# A minibinder against 6-carboxy-5,6,7,8-tetrahydropterin synthase

## The starting interface

The starting design is a 71-residue minibinder that lays its first helix against a largely helical patch of 6-carboxy-5,6,7,8-tetrahydropterin synthase from Bacilli. Every structure and effect on binding here is computed, presumably a reasonable guess but never a measurement.

Target sequence: MMYNDISEVQLPQQFKYGSQQDIVVRSYYQFTADNRIYFDAHHYRDLIDHEYRLTIDIQSPVNAYGLAIDFFDIDEIYYQYIHPKLDGQLINNTLILMNTTAENIANWLWEQFKHHLPSGHHICRLELAETAQHSVILDSRLNYKRV

Starting binder sequence: GFRRLSGKDPALEFFVYLALRENGYYPLEPELTVFADGNLYRVEIKTPEARFLGFFEKRENIYHVLSIKKV

Predicted starting complex, target first:
């Protein structure tokens, strides 16, 4: 039986395989928060130590070496700018310009990635699961424009 | 004193990897053993090729590296 020897690997004759088509990379995150959600000015629901799950898709070109956006760079956006505002927080106090519904949190998350992503890389789908049974989805293929 | 923590902390794992990367090490999925004393974290890091000892301080929900060295 012959065994692999990774130390014998040589440089490839070419770094890319196939077409110049963009690729979508997917990342998963979770955070736990306290959250007061208003139904109207007088009625609300409180969530305590409530887990949210985030799935994001980023459309990225593949560079000359066959690499899309580095997953580390996506994780850096999340753990430097997003997670600290959400995890272990009472998010009414950290997301102060909104009623902290799953819909509004999802839009805020979308805008954070849009703001921090390097030029040429675009968030194209975001799913925020409020429970195992319920989530909200933003998708750039949905038929609307932002001003 | 430092006490061993169980379970996974994806945020700590990210900041450990960031510290390793800033020191020129690029392991994929290093194995961590984590000890905590208040906001101070001692992290024993195993990769297939090396072992590291790191110390971190958790401030404002971010883990800041105090030191990291190959052992």
């Amino acid at each position: 039986m012959m065994y692999n020897d990774i130390s014998e690997v040589q440089l490839p004759q070419q770094f890319k395989y196939g077409s110049q088509q963009d690729i979508v990379v997917r990342s998963y995150y979770q955070f736990t928060a306290d959250n007061r959600i208003y139904f109207d000015a007088h009625h609300y629901r409180d969530l305590i130590d409530h887990e949210y799950r985030l799935t994001i898709d980023i459309q990225s070109p593949v560079n000359a070496y066959g690499l899309a956006i580095d997953f580390f760079d996506i994780d850096e956006i999340y753990y430097q700018y997003i997670h600290p505002k959400l995890d272990g927080q009472l998010i009414n106090n950290t997301l102060i310009l909104m009623n902290t519904t799953a819909e509004n949190i999802a839009n805020w998350l979308w805008e954070q990635f849009k703001h921090h992503l390097p030029s040429g890389h675009h968030i194209c789908r975001l799913e925020l699961a409020e429970t195992a049974q319920h989530s909200v989805i933003l998708d750039s293929r949905l038929n609307y424009k932002r001003v | 004193g430092f006490r061993r923590l169980s379970g996974k902390d994806p945020a700590l794992e990210f900041f450990v990897y960031l510290a390793l990367r800033e020191n020129g090490y690029y392991p994929l999925e290093p194995e961590l053993t984590v000890f905590a004393d208040g906001n101070l974290y001692r992290v024993e890091i195993k990769t297939p090729e090396a072992r590291f000892l790191g110390f971190f301080e958790k401030r404002e929900n971010i883990y800041h590296v105090l030191s990291i060295k190959k052992v």

On binder helix 1, Phe14 lies across target Phe72, Asp75, Glu76 and Tyr79. Binder Ala11 and Phe15 also meet target Tyr79, while binder Tyr17, Leu18 and Arg21 gather around target Phe72. Arg21 adds a salt bridge to target Asp70. Away from the helix, binder Asn61 in a loop and Ile62 on strand 4 rest on target Pro84, and Asn61 hydrogen-bonds to the backbone of target Asp87.

Each round makes a substitution in the incumbent, the best binder so far, and compares the variant with it.

## Helix 1 and the surface around target Phe72

Round 1 tests Phe14Leu, and predicted affinity is much lower. The variant has no reliable placement on the target. Leucine is hydrophobic too, but it probably cannot cover the stretch from target Phe72 to Tyr79 as the broad, flat ring does.

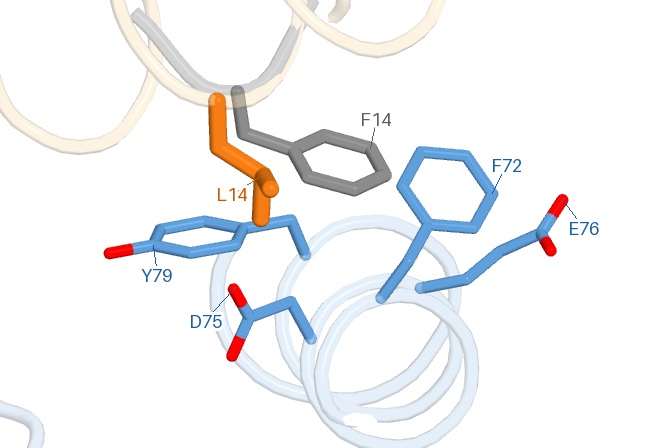
Phe14Leu overlaid on the earlier design's pose, with the old side chain in gray, the new one in orange, and target Phe72, Asp75, Glu76 and Tyr79 in blue. Here and below, any dashes link polar atoms that lie close in one sampled model; the discussion ignores those that don't recur across predictions.

In round 2, Arg21Trp is predicted to be severely damaging. Arginine pairs with target Asp70 while leaning on target Phe72; with tryptophan, the binding geometry becomes uncertain. An indole could in principle suit the aromatic neighbor, but it is bulky, rigid and uncharged, which may explain the loss.

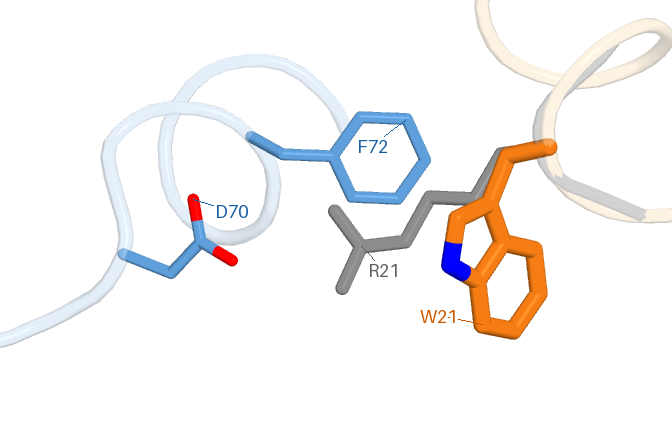
Arg21Trp superimposed on the earlier pose, with target Asp70 and Phe72.

Round 3, Arg21Leu, also gives far lower predicted affinity. No convincing complex replaces the one in which arginine reaches target Asp70 and Phe72. Since a smaller nonpolar side chain fares badly too, excess bulk is unlikely to be the whole explanation.

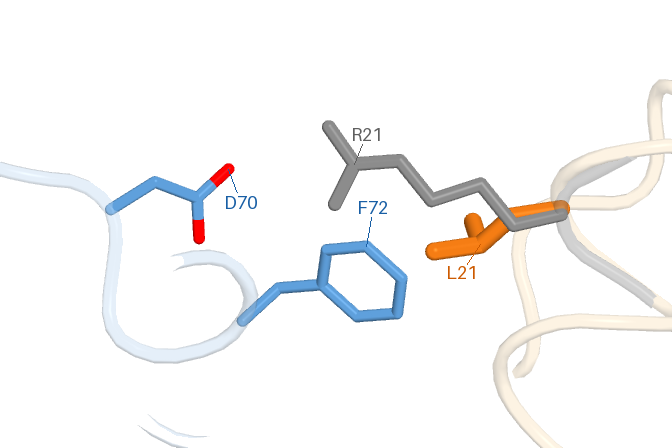
Arg21Leu placed on the earlier pose beside target Asp70 and Phe72.

Phe14Arg, in round 4, is predicted to be highly damaging. The original ring touches target Asp75 and Glu76, so a positive charge might seem suitable, yet the variant finds no dependable orientation. The position appears to need nonpolar coverage of target Phe72 and Tyr79 more than a partner for the acids. The starting design remains the incumbent.

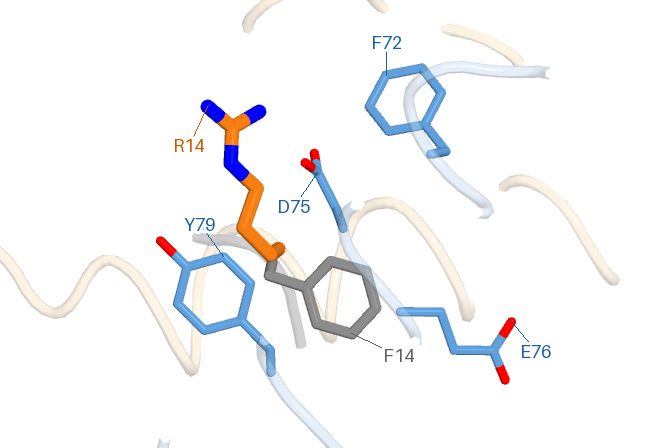
Phe14Arg with target Phe72, Asp75, Glu76 and Tyr79.

## The ends of helix 1

Round 5 introduces Asn23Leu, and predicted affinity is higher. Neither residue keeps a steady contact with the target from this late position in helix 1, so direct contacts do not explain the gain. Leucine favors helices more than asparagine does and may steady the binder's fold. The substitution is carried forward.

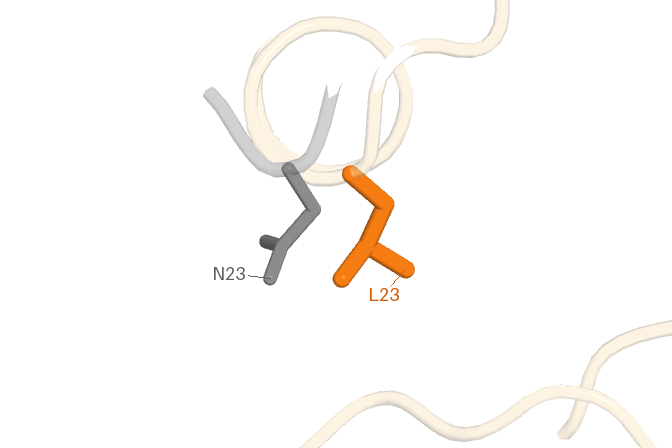
Asn23Leu, with no target residue near enough to draw.

With Pro10Ile in round 6, predicted affinity is sharply lower. Proline and isoleucine both only graze target Gln30 and Tyr79, leaving the drop unexplained by contacts. Proline often suits the first turn of a helix, and its constrained backbone may help position the residues that follow.

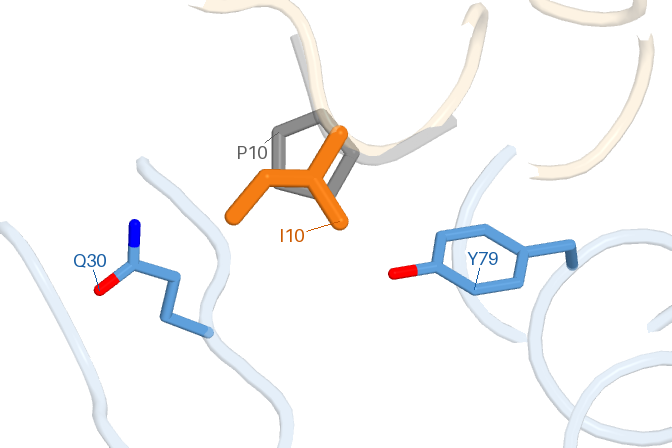
Pro10Ile with target Gln30 and Tyr79.

## The loop at target Pro84 and the binding face of helix 1

Round 7 makes Asn61Tyr, which is predicted to be strongly damaging. In the incumbent, this loop asparagine sits against target Pro84 and hydrogen-bonds to the backbone of both Pro84 and Asp87. The tyrosine variant cannot be placed with confidence, perhaps because a large ring cannot reproduce such short-range polar contacts.

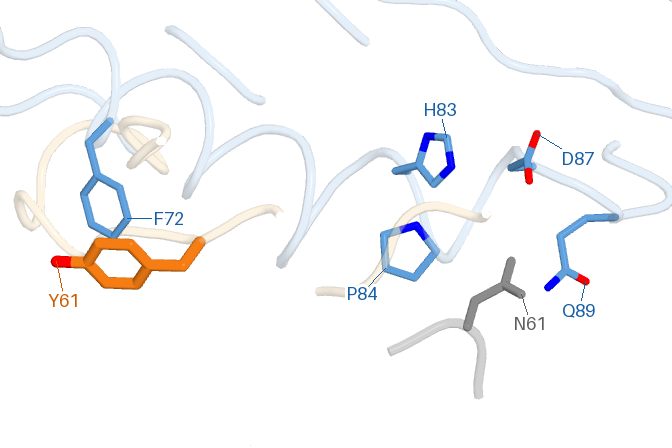
Asn61Tyr overlaid on the earlier pose, with target Phe72, His83, Pro84, Asp87 and Gln89.

For Phe14Pro in round 8, predicted affinity is far lower. The ring that spans target Phe72 to Tyr79 is gone, and the complex is poorly defined. Proline also lacks the backbone amide hydrogen needed within a helix, so distortion may compound the lost packing.

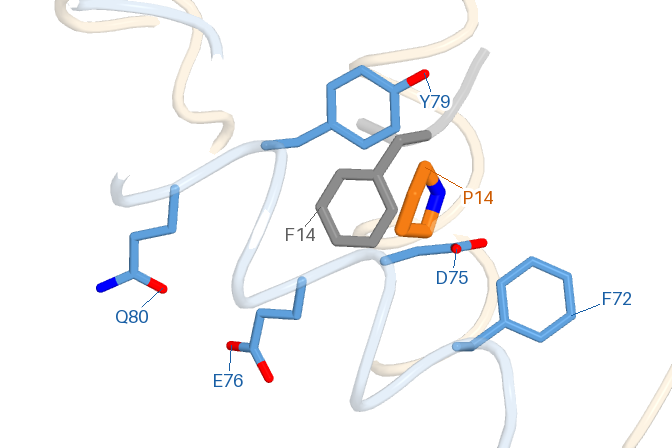
Phe14Pro with target Phe72, Asp75, Glu76, Tyr79 and Gln80.

Round 9 tries Asn61Leu, and predicted affinity is again much lower, with no trustworthy bound arrangement. Leucine is close to asparagine in size, but its side chain cannot hydrogen-bond to the backbone of target Pro84 or Asp87. This suggests that polarity matters at binder position 61.

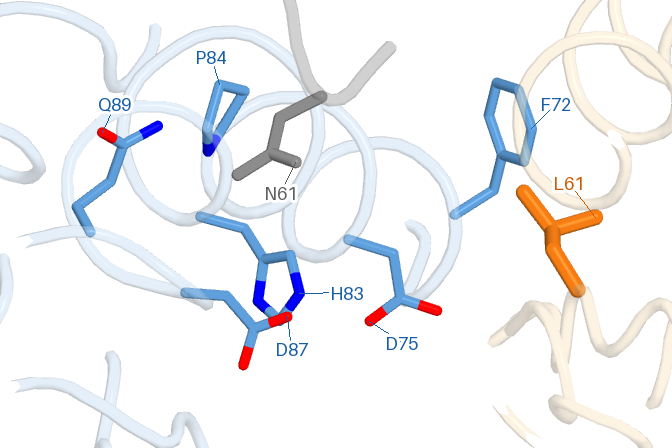
Asn61Leu set on the earlier pose, with target Phe72, Asp75, His83, Pro84, Asp87 and Gln89.

The neighboring loop substitution Glu60Leu, in round 10, is predicted to be damaging. Either side chain only brushes target Pro84, so the contacts offer no clear cause. A charged residue may simply suit this loop better than a greasy one.

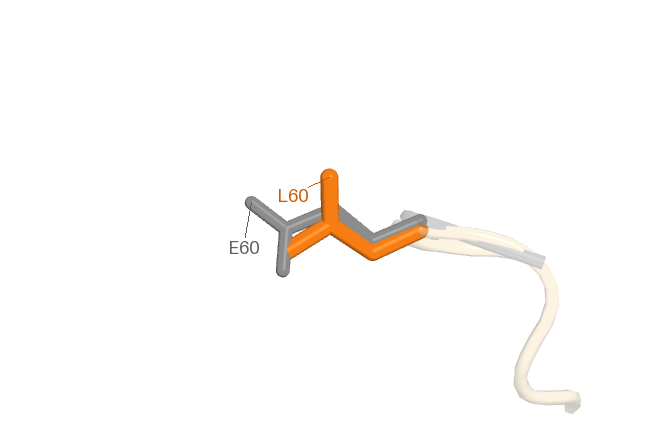
Glu60Leu, with no target residue within drawing distance.

In round 11, Arg21Tyr leaves predicted affinity far lower. The incumbent's arginine lies against target Phe72, though its salt bridge to target Asp70 is absent from this model. Tyrosine offers a ring that could stack there, yet the variant's placement is unresolved, as it is with tryptophan.

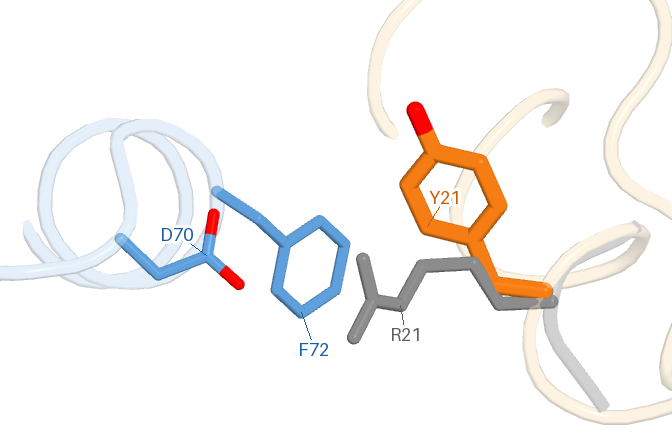
Arg21Tyr superimposed on the earlier pose, with target Asp70 and Phe72.

Arg21Thr follows in round 12 and is predicted to be very damaging. Arginine's contact with target Phe72 gives way to an uncertain complex. Threonine is polar but short and uncharged, so polarity alone seems no replacement for a long side chain with a positive tip.

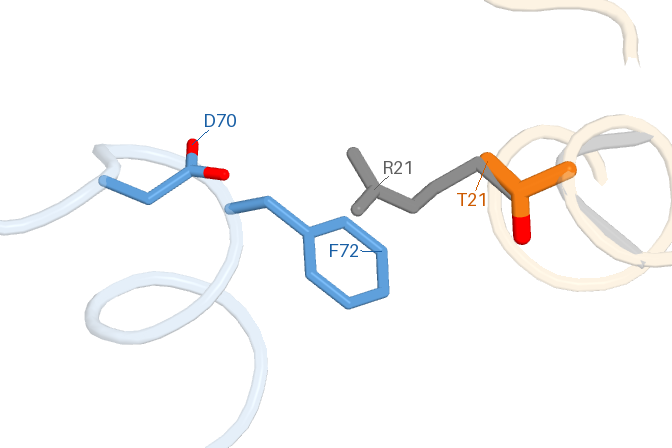
Arg21Thr on the earlier pose, alongside target Asp70 and Phe72.

Round 13 brings Asn61Arg, and predicted affinity is lower. Arginine still touches target Pro84 and bonds to the Asp87 backbone. It also reaches target Gly88 and Gln89, gaining a hydrogen bond to the Gly88 backbone while losing the one to Pro84. Its ability to donate such bonds may be why it costs less than tyrosine or leucine. Even so, the wider footprint does not match asparagine's compact fit, possibly because a long, flexible chain is costly to hold in place.

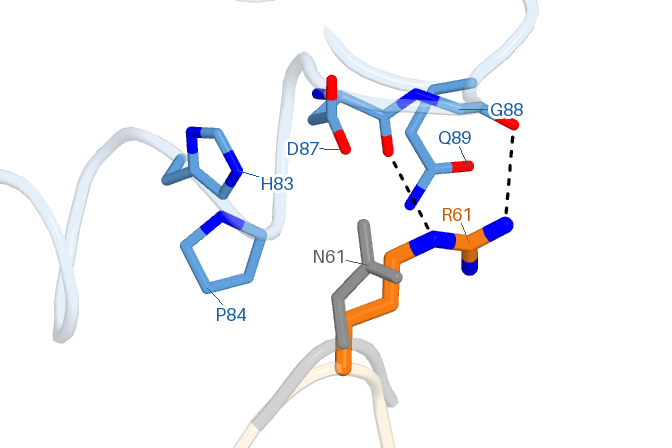
Asn61Arg with target His83, Pro84, Asp87, Gly88 and Gln89.

## Around target Tyr79

Ala11Val, in round 14, is predicted to be severely damaging. Alanine's methyl group nestles against target Tyr79, whereas the valine variant has no settled binding mode. The space is probably too tight for a branched side chain, and valine's weaker helix preference may contribute.

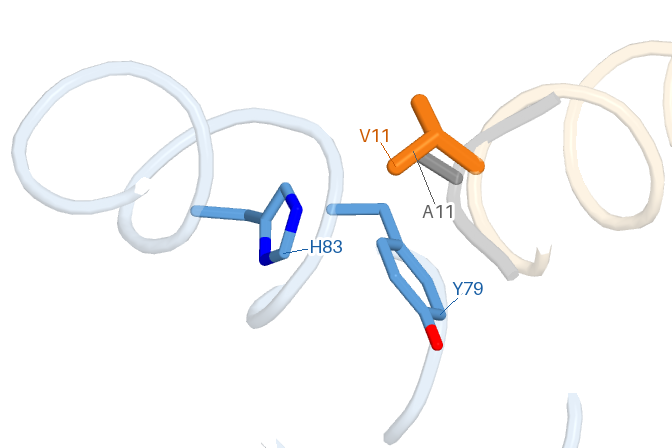
Ala11Val with target Tyr79 and His83.

Round 15 tests Phe15Ser, for which predicted affinity is lower. The incumbent's ring contacts target Tyr79 and Gln80, while serine makes no lasting contact. Lost nonpolar packing is the likely cause. The penalty is milder than for any substitution at binder Phe14, consistent with a supporting role for Phe15.

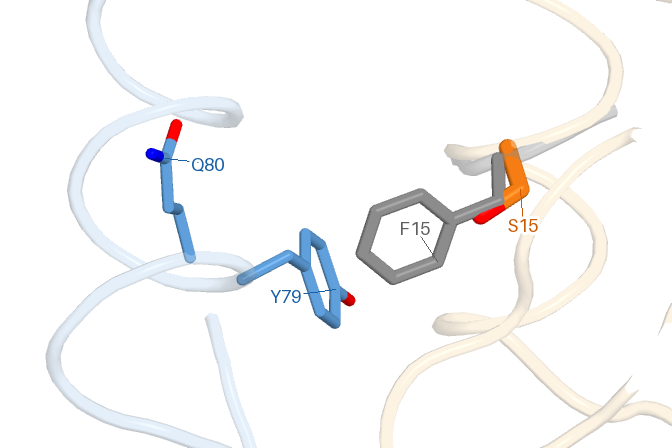
Phe15Ser with target Tyr79 and Gln80.

## Around target Phe72, and binder strand 4

In round 16, Arg21Val gives much lower predicted affinity. The long side chain resting on target Phe72 becomes a short, branched one, and the docking is again unreliable. Aromatic, aliphatic and small polar replacements all lack arginine's combination of reach and charge, which is plausibly what this site needs. The incumbent still carries only Asn23Leu.

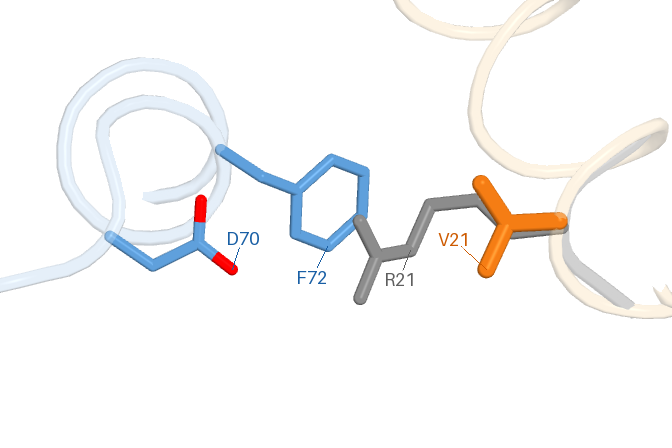
Arg21Val overlaid on the earlier pose, with target Asp70 and Phe72.

Round 17 makes Leu18Lys, which is predicted to be advantageous. Lysine preserves leucine's contact with target Phe72 and adds a salt bridge to target Glu76. Its hydrocarbon stem and charged tip appear well matched to a ring with an acid beside it, enough to outweigh the lost contact between binder Phe15 and target Gln80. Leu18Lys joins Asn23Leu in the incumbent.

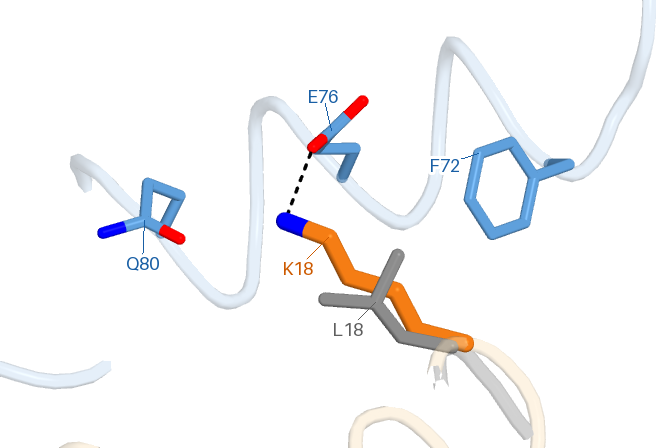
Leu18Lys with target Phe72, Glu76 and Gln80.

Lys69Glu, in round 18, is predicted to be tolerated, with essentially no change. Neither side chain engages the target consistently from this spot on strand 4, which probably explains why reversing the charge matters so little. The incumbent keeps Lys69.

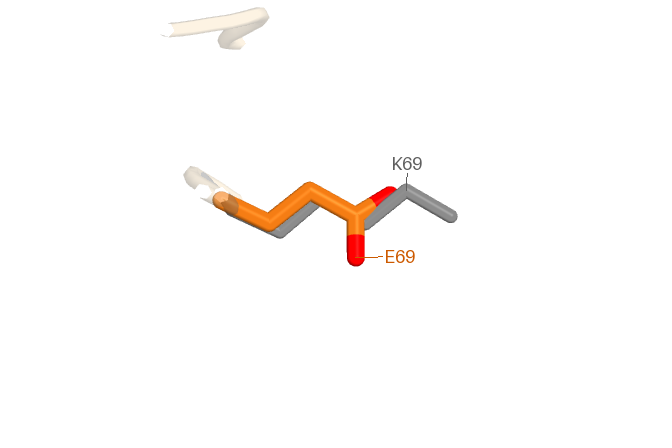
Lys69Glu, with no target residue close enough to show.

With Tyr17Lys in round 19, predicted affinity is higher. Tyrosine lies against target Phe72 from helix 1 and lysine hardly reaches it, so the contacts do not account for the gain. Extra positive charge may complement the acidic patch of target Asp70, Asp75 and Glu76 at a distance, although Lys17 forms no salt bridge with it. The substitution is kept.

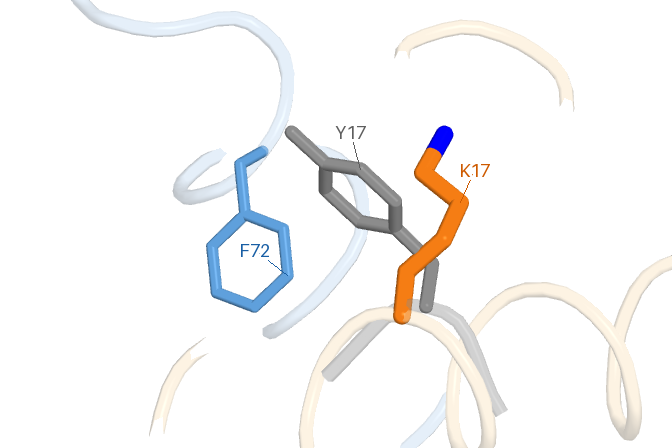
Tyr17Lys with target Phe72.

## The whole interface

The best design of the series is Tyr17Lys + Leu18Lys + Asn23Leu. Its predicted affinity is far higher than that of the starting design, and its interface is modelled with confidence.

Final binder sequence: GFRRLSGKDPALEFFVKKALRELGYYPLEPELTVFADGNLYRVEIKTPEARFLGFFEKRENIYHVLSIKKV

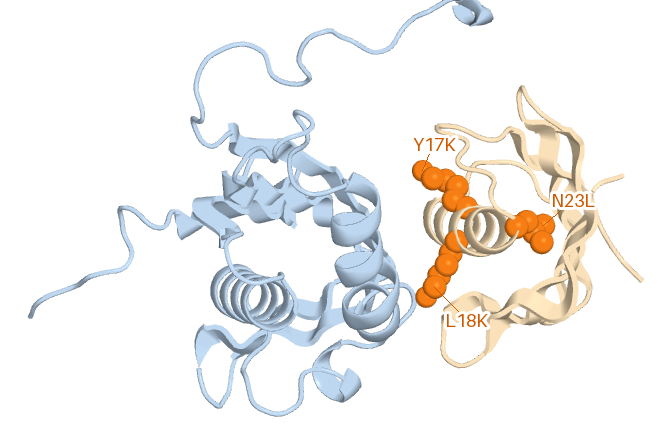
The whole final complex, with the target in pale blue, the binder in pale orange, and side chains that differ from the start as orange spheres.

The predictions favor a helix that covers target Phe72 and Tyr79 and offers positive charge to the nearby acids. At its center, binder position 14 prefers phenylalanine to every alternative tried. Around target Tyr79, the favored binder residues are a small alanine at 11, a ring at 15 and proline at 10, which also rests on that tyrosine in the final complex.

Around target Phe72, long, positively charged side chains do best. In the final design, binder Arg21 and Lys18 both lie against the ring while pairing with target Asp70 and Glu76, respectively, and lysine is preferred to tyrosine at 17. At target Pro84, the predictions favor binder Asn61, a compact hydrogen-bond partner for the target backbone, beside Ile62, which is not varied here. Leucine at binder position 23 seems to help indirectly.

The changes to avoid in the binder, on these predictions, are removing the rings at 14 or 15, branching at 11, an uncharged residue at 21, and a nonpolar or much larger side chain at 61. Pro10 and Glu60 also call for caution, since replacing a residue can lower predicted affinity even when it scarcely meets the target.